# Varying an antibody Fv against a DUF504 domain-containing protein

The surface covered by this antibody Fv lay on a DUF504 domain-containing protein from Methanoculleus. It took in strands, a loop joining two of them, a neighbouring loop and a short helical stretch, and mixed charged with nonpolar side chains.

Target sequence: MRTSHRLLLRLYHDPGYDFSRVEIEYVDRGAPGDRSTVQGDRVLALDAQYLEVDAGTHVASIPYHRVRRILYDGGTVWERGAPPAAGRGKPEGP

Starting Fv: VH: QVQLQQPGAELVKPGASVKLSCKASGYTFDNQIIHWVKQRPGRGLEWIGRIATYNDRTAYNEKFKSKATLTVDKPSSTAYMALSSLTSADSAVYYCARVRERGDEWDMYWGQGTTLTVSS VL: QAVVTQESALTTSPGETVTLTCRSSTGAVTTSNGPNWVQEKPDHLFTGLIGGTSNRIPGVPARFSGSLIGDKAALTITGGQTEDEAIYFCALDYDTQWVFGGGTKLTVL

Nothing was measured in a laboratory: all structures and outcomes were computed. Residues are numbered sequentially along each chain, not by an antibody scheme. Each variant was built on and compared with the reference, the best design up to that point.

## Variant 1

Heavy-chain R102V and W106Y with light-chain T31Y were likely, relative to the reference, very detrimental to binding. In CDR-H3, R102 had rested against target Y50 and S61, and W106 against target H58; in CDR-L1, T31 had hydrogen-bonded to the backbone of target G30 and A31. The variant could not be placed reliably on the target, leaving the cause unresolved.

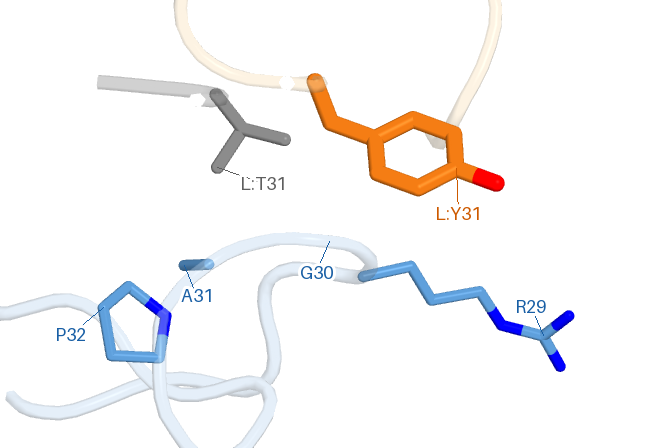
Light-chain T31Y near target R29, G30, A31 and P32, with the old side chain gray, the new one orange and target residues blue. Only one of the repeated predictions is pictured each time, with dashes for its possible hydrogen bonds; the text goes by what most predictions agree on, which may be fewer bonds.

## Variant 2

For heavy-chain Y54H and E101K with light-chain T96E, the prediction was better binding. In CDR-H3, E101 had sat near the like-charged target D28; lysine formed a salt bridge there and kept the backbone hydrogen bonds to target V59 and S61. In CDR-L3, E96 took over the salt bridge to target R42 from light-chain D95. In CDR-H2, H54 added a hydrogen bond to the target L44 backbone. Better charge matching plausibly helped, though no change was isolated. This variant became the reference.

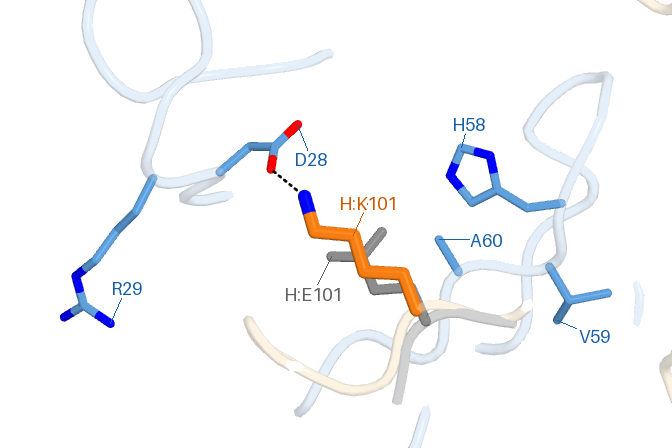
Heavy-chain E101K beside target D28, R29, H58, V59 and A60.

## Variant 3

Heavy-chain R50Y and H54Y with light-chain D93E gave a binder predicted to be equivalent. In CDR-H2, Y50 traded a salt bridge with target D54 for packing on target G56 and T57, while Y54 hydrogen-bonded to that aspartate. E93 lost a hydrogen bond to target T57, and light-chain E96 lost its salt bridge. Gains and losses may have cancelled.

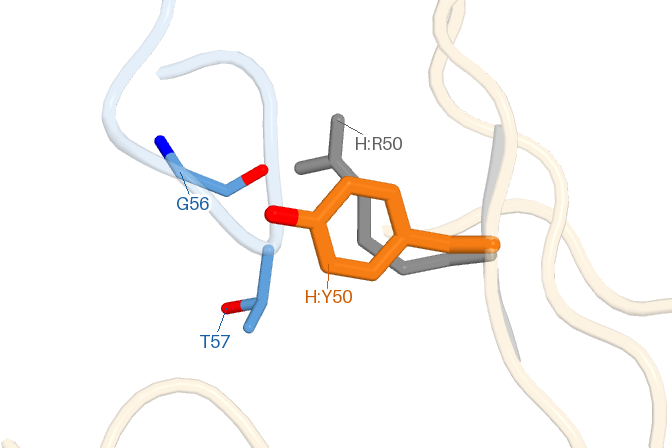
Heavy-chain R50Y near target G56 and T57, with the old binder superimposed on the new pose.

## Variant 4

With light-chain E96D, modelled association was on par with the reference. The shorter acid still paired with target R42 and lay against target G56. It also approached the like-charged target D54, without apparent cost.

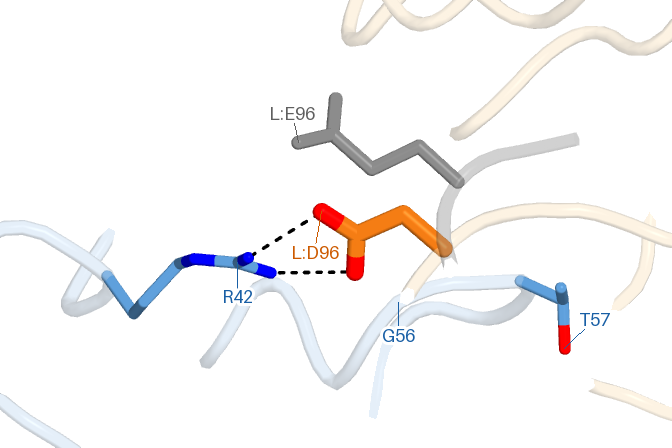
Light-chain E96D beside target R42, G56 and T57.

## Variant 5

Predicted affinity was compromised by heavy-chain V99I with light-chain E96N and Q97H. I99 kept valine's contacts with target H58 and V59, and position 97 stayed peripheral. Uncharged N96 lost the salt bridge to target R42. That was a plausible cause, although variant 3 had absorbed the same loss.

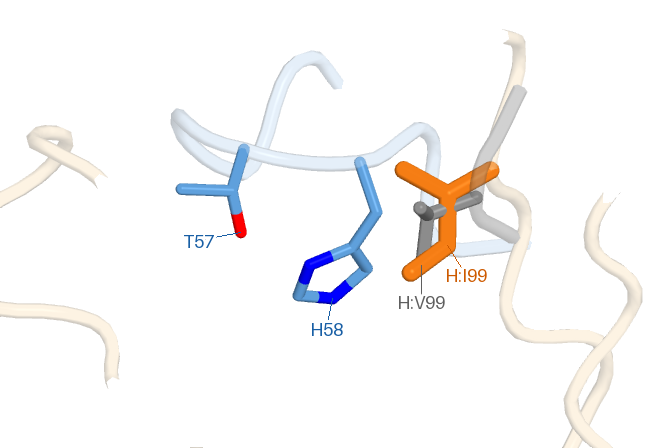
Heavy-chain V99I beside target T57 and H58.

## Variant 6

Applied to the reference, light-chain D95Q was predicted to be neutral for binding. The aspartate now only grazed target R42, G56 and T57, and glutamine made no persistent contact. With light-chain E96 engaging the arginine, this charge appeared dispensable.

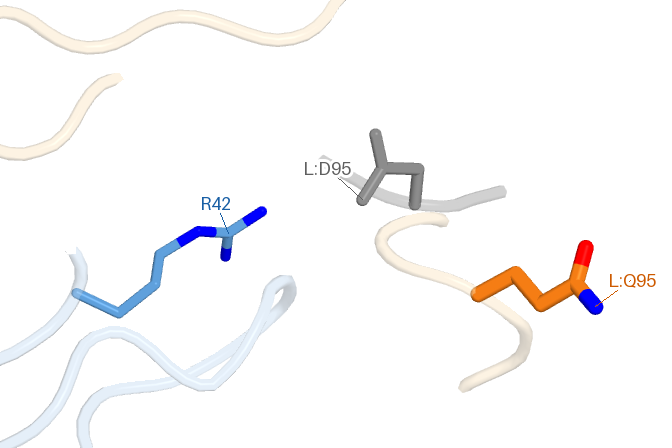
Light-chain D95Q near target R42.

## Variant 7

Heavy-chain V99I with light-chain Q97H and W98L was likely neutral for binding. I99 and H97 behaved as before, and leucine replaced tryptophan against target T57. The shared changes being tolerated here pointed further toward E96N as the liability in variant 5.

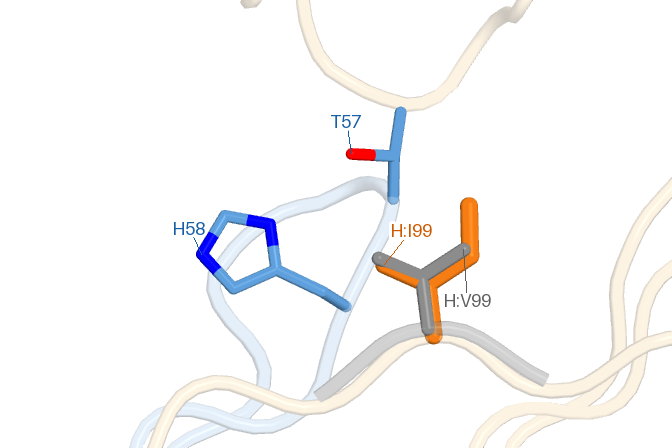
Heavy-chain V99I beside target T57 and H58.

## Variant 8

For light-chain D95I, the computed call was no difference. Isoleucine merely brushed target T57. Acidic, polar and nonpolar side chains had now fared alike at this marginal position.

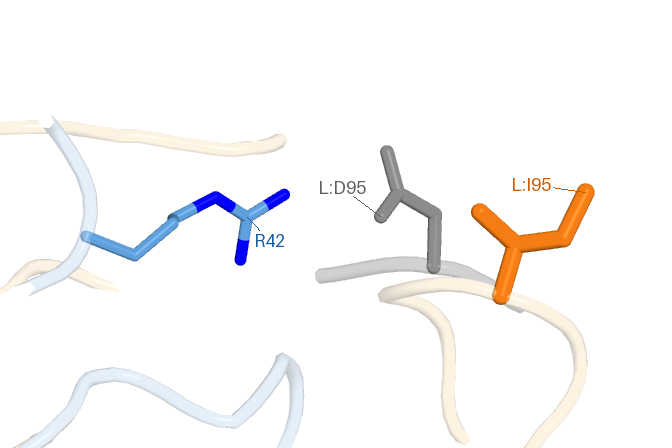
Light-chain D95I near target R42.

## Variant 9

Heavy-chain K101Y gave a binder predicted to be impaired. Tyrosine kept the backbone hydrogen bonds and packed against target A60, but could not form the salt bridge to target D28. Nearby, heavy-chain G103 lost its hydrogen bond to target S61, and heavy-chain D104 its salt bridge to target R29. The positive charge probably helped anchor CDR-H3.

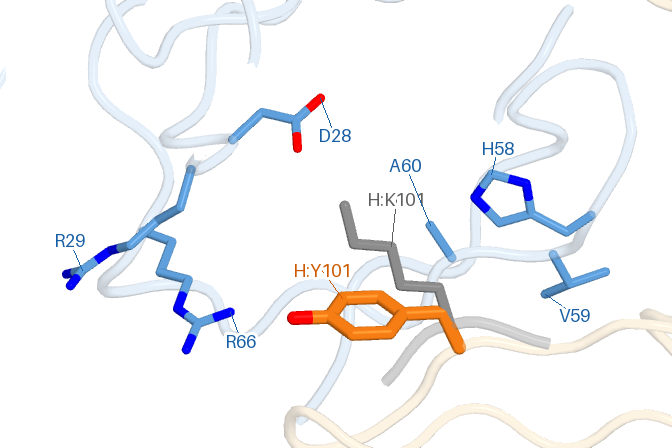
Heavy-chain K101Y among target D28, R29, H58, V59, A60 and R66.

## Variant 10

With heavy-chain R100V and K101R and light-chain E96D, modelled association matched the reference. R101 preserved the salt bridge to target D28 and packed on target H58 and A60, though near the like-charged target R66. D96 still paired with target R42. V100 gave up bonds to target E52 and S61, which were either dispensable or compensated.

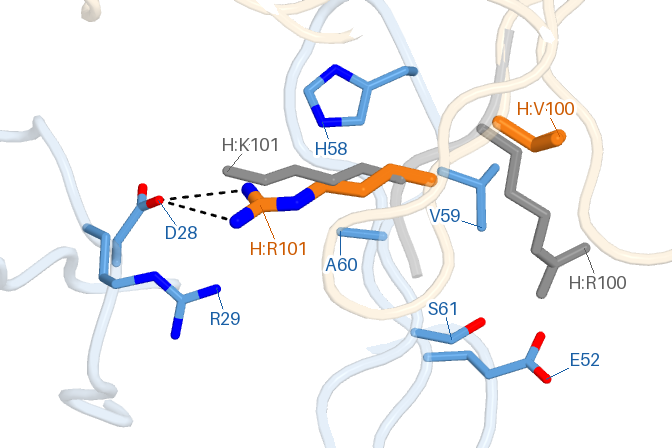
Heavy-chain R100V and K101R among target D28, R29, E52 and H58 to S61.

## Variant 11

Predicted affinity was improved by light-chain D93S. Like aspartate, serine hydrogen-bonded to and packed against target T57. Light-chain T30 gained contact with target G30, but it had also done so in variant 6, so contacts did not explain the gain. A small neutral hydroxyl may be cheaper to bury than a carboxylate. This variant became the reference.

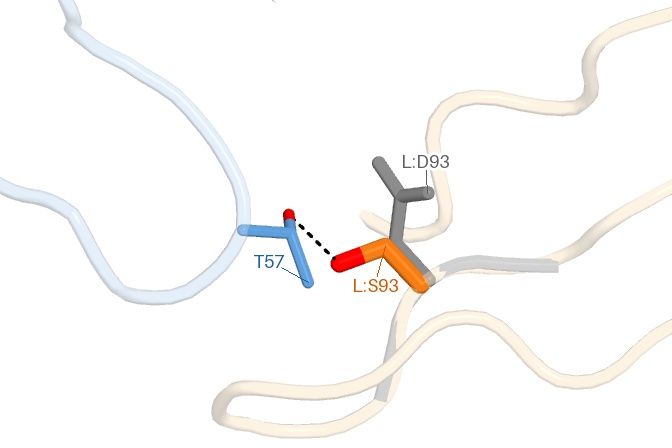
Light-chain D93S beside target T57, with the old binder superimposed on the new pose.

## Variant 12

Heavy-chain N31R and V99L together were predicted to be beneficial for binding. In CDR-H1, asparagine had rested on target L44; the longer, positive arginine lay against target A45 and formed salt bridges to target D47 and E52. L99 kept valine's contacts and also reached target T57. Either change could have contributed, and both passed into the new reference.

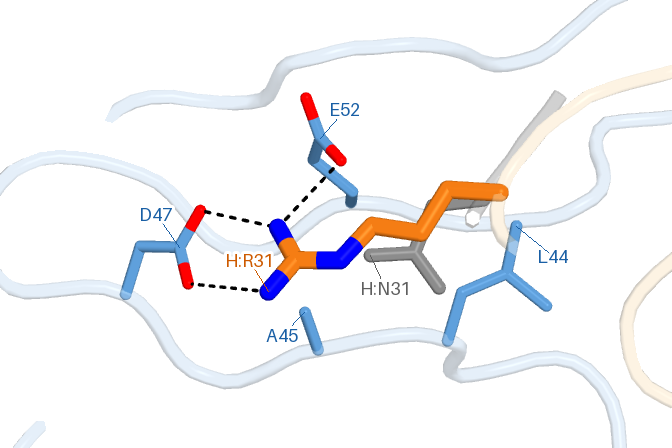
Heavy-chain N31R beside target L44, A45, D47 and E52.

## Variant 13

Heavy-chain I33L with light-chain E96D was likely detrimental to binding. In CDR-H1, leucine touched the same target residues as isoleucine: D54, T57, H58 and V59. D96 kept its salt bridge, but left target G56 and neared target D54. Since E96D had been neutral on an earlier reference, leucine's different branching was suspect, though its contacts revealed no defect.

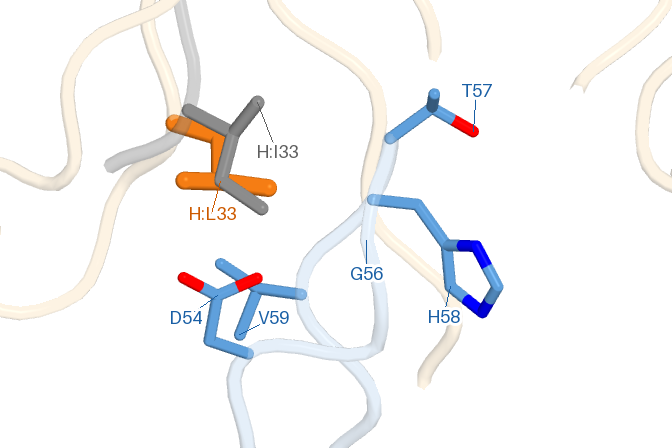
Heavy-chain I33L beside target D54 and G56 to V59.

## Variant 14

For heavy-chain L99Y and G103D with light-chain S93L, the prediction was far worse binding. Y99 lost the packing against target T57 and H58, L93 could not hydrogen-bond to that threonine, and CDR-L1 lost contacts with target R29 and G30. D103 gained a salt bridge to target R66, among other contacts. Bulkier side chains around the target's T57 loop may have outweighed those gains.

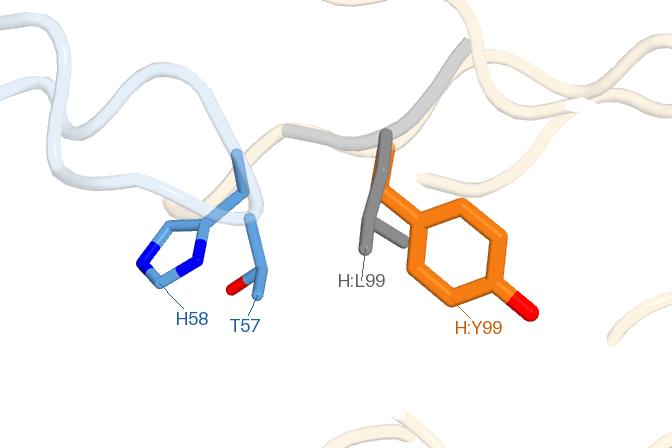
Heavy-chain L99Y beside target T57 and H58.

## Variant 15

Heavy-chain R31N, R57Y and L99M gave a binder predicted to be impaired. N31 returned to target L44, giving up the salt bridges to target D47 and E52, and M99 no longer reached target T57. In CDR-H2, Y57 removed a like-charge pairing with target R42 but made little contact. The result was consistent with variant 12, again without separating positions 31 and 99.

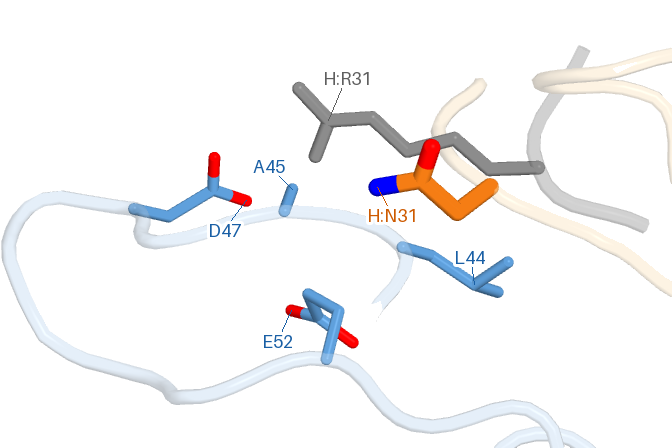
Heavy-chain R31N beside target L44, A45, D47 and E52.

## Variant 16

With heavy-chain R50K and G103I, modelled association was disfavored. K50 retained the bonds to target D54 and G56, and I103 added packing against target P63. However, heavy-chain I33 and L99 lost contact with target T57, and heavy-chain K101 with target H58. Replacing the flexible glycine may have distorted CDR-H3, but lysine could not be excluded as the cause.

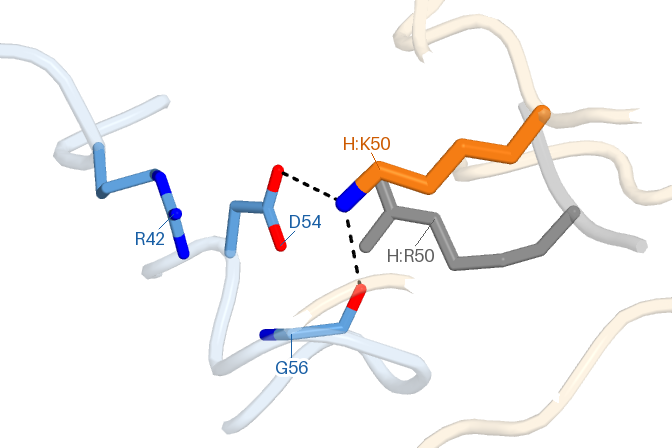
Heavy-chain R50K beside target R42, D54 and G56.

## The final design

Variant 12 was the best overall, predicted to bind far better than the starting Fv through a confidently modelled interface. It carried heavy-chain N31R, Y54H, V99L and E101K and light-chain D93S and T96E.

Final Fv: VH: QVQLQQPGAELVKPGASVKLSCKASGYTFDRQIIHWVKQRPGRGLEWIGRIATHNDRTAYNEKFKSKATLTVDKPSSTAYMALSSLTSADSAVYYCARLRKRGDEWDMYWGQGTTLTVSS VL: QAVVTQESALTTSPGETVTLTCRSSTGAVTTSNGPNWVQEKPDHLFTGLIGGTSNRIPGVPARFSGSLIGDKAALTITGGQTEDEAIYFCALSYDEQWVFGGGTKLTVL

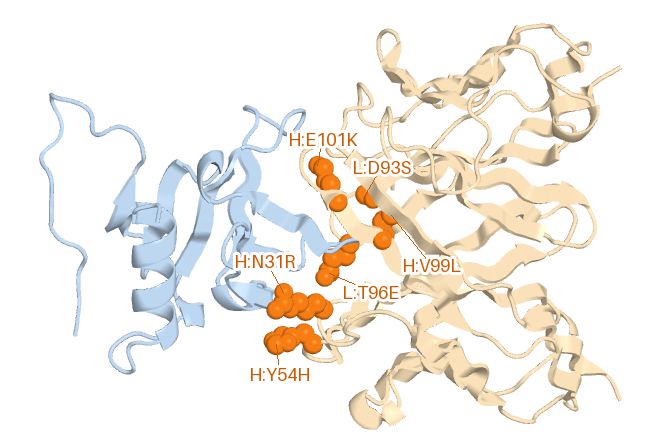
The final complex, with the target pale blue, the binder pale orange and side chains differing from the start as orange spheres.

## What the predictions favored

The interface centred on target G56 to V59. The predictions favored aliphatic packing there from heavy-chain I33 and L99, supported by heavy-chain H35 and W106, and a small, neutral hydrogen-bonding side chain at light-chain 93, facing target T57.

Around this core, they favored complementary charges: lysine or arginine at heavy-chain 101 for target D28, arginine at heavy-chain 31 for target D47 and E52, and an acid at light-chain 96 for target R42. Heavy-chain R50 remained paired with target D54, while light-chain 95 tolerated varied chemistry.

The clearest change to avoid was exchanging the positive charge at heavy-chain 101 for tyrosine. Combined changes also cautioned, less directly, against bulky residues at heavy-chain 99 and light-chain 93, leucine at heavy-chain 33, neutralizing light-chain 96, replacing heavy-chain G103, and altering heavy-chain R102, W106 and light-chain T31 together.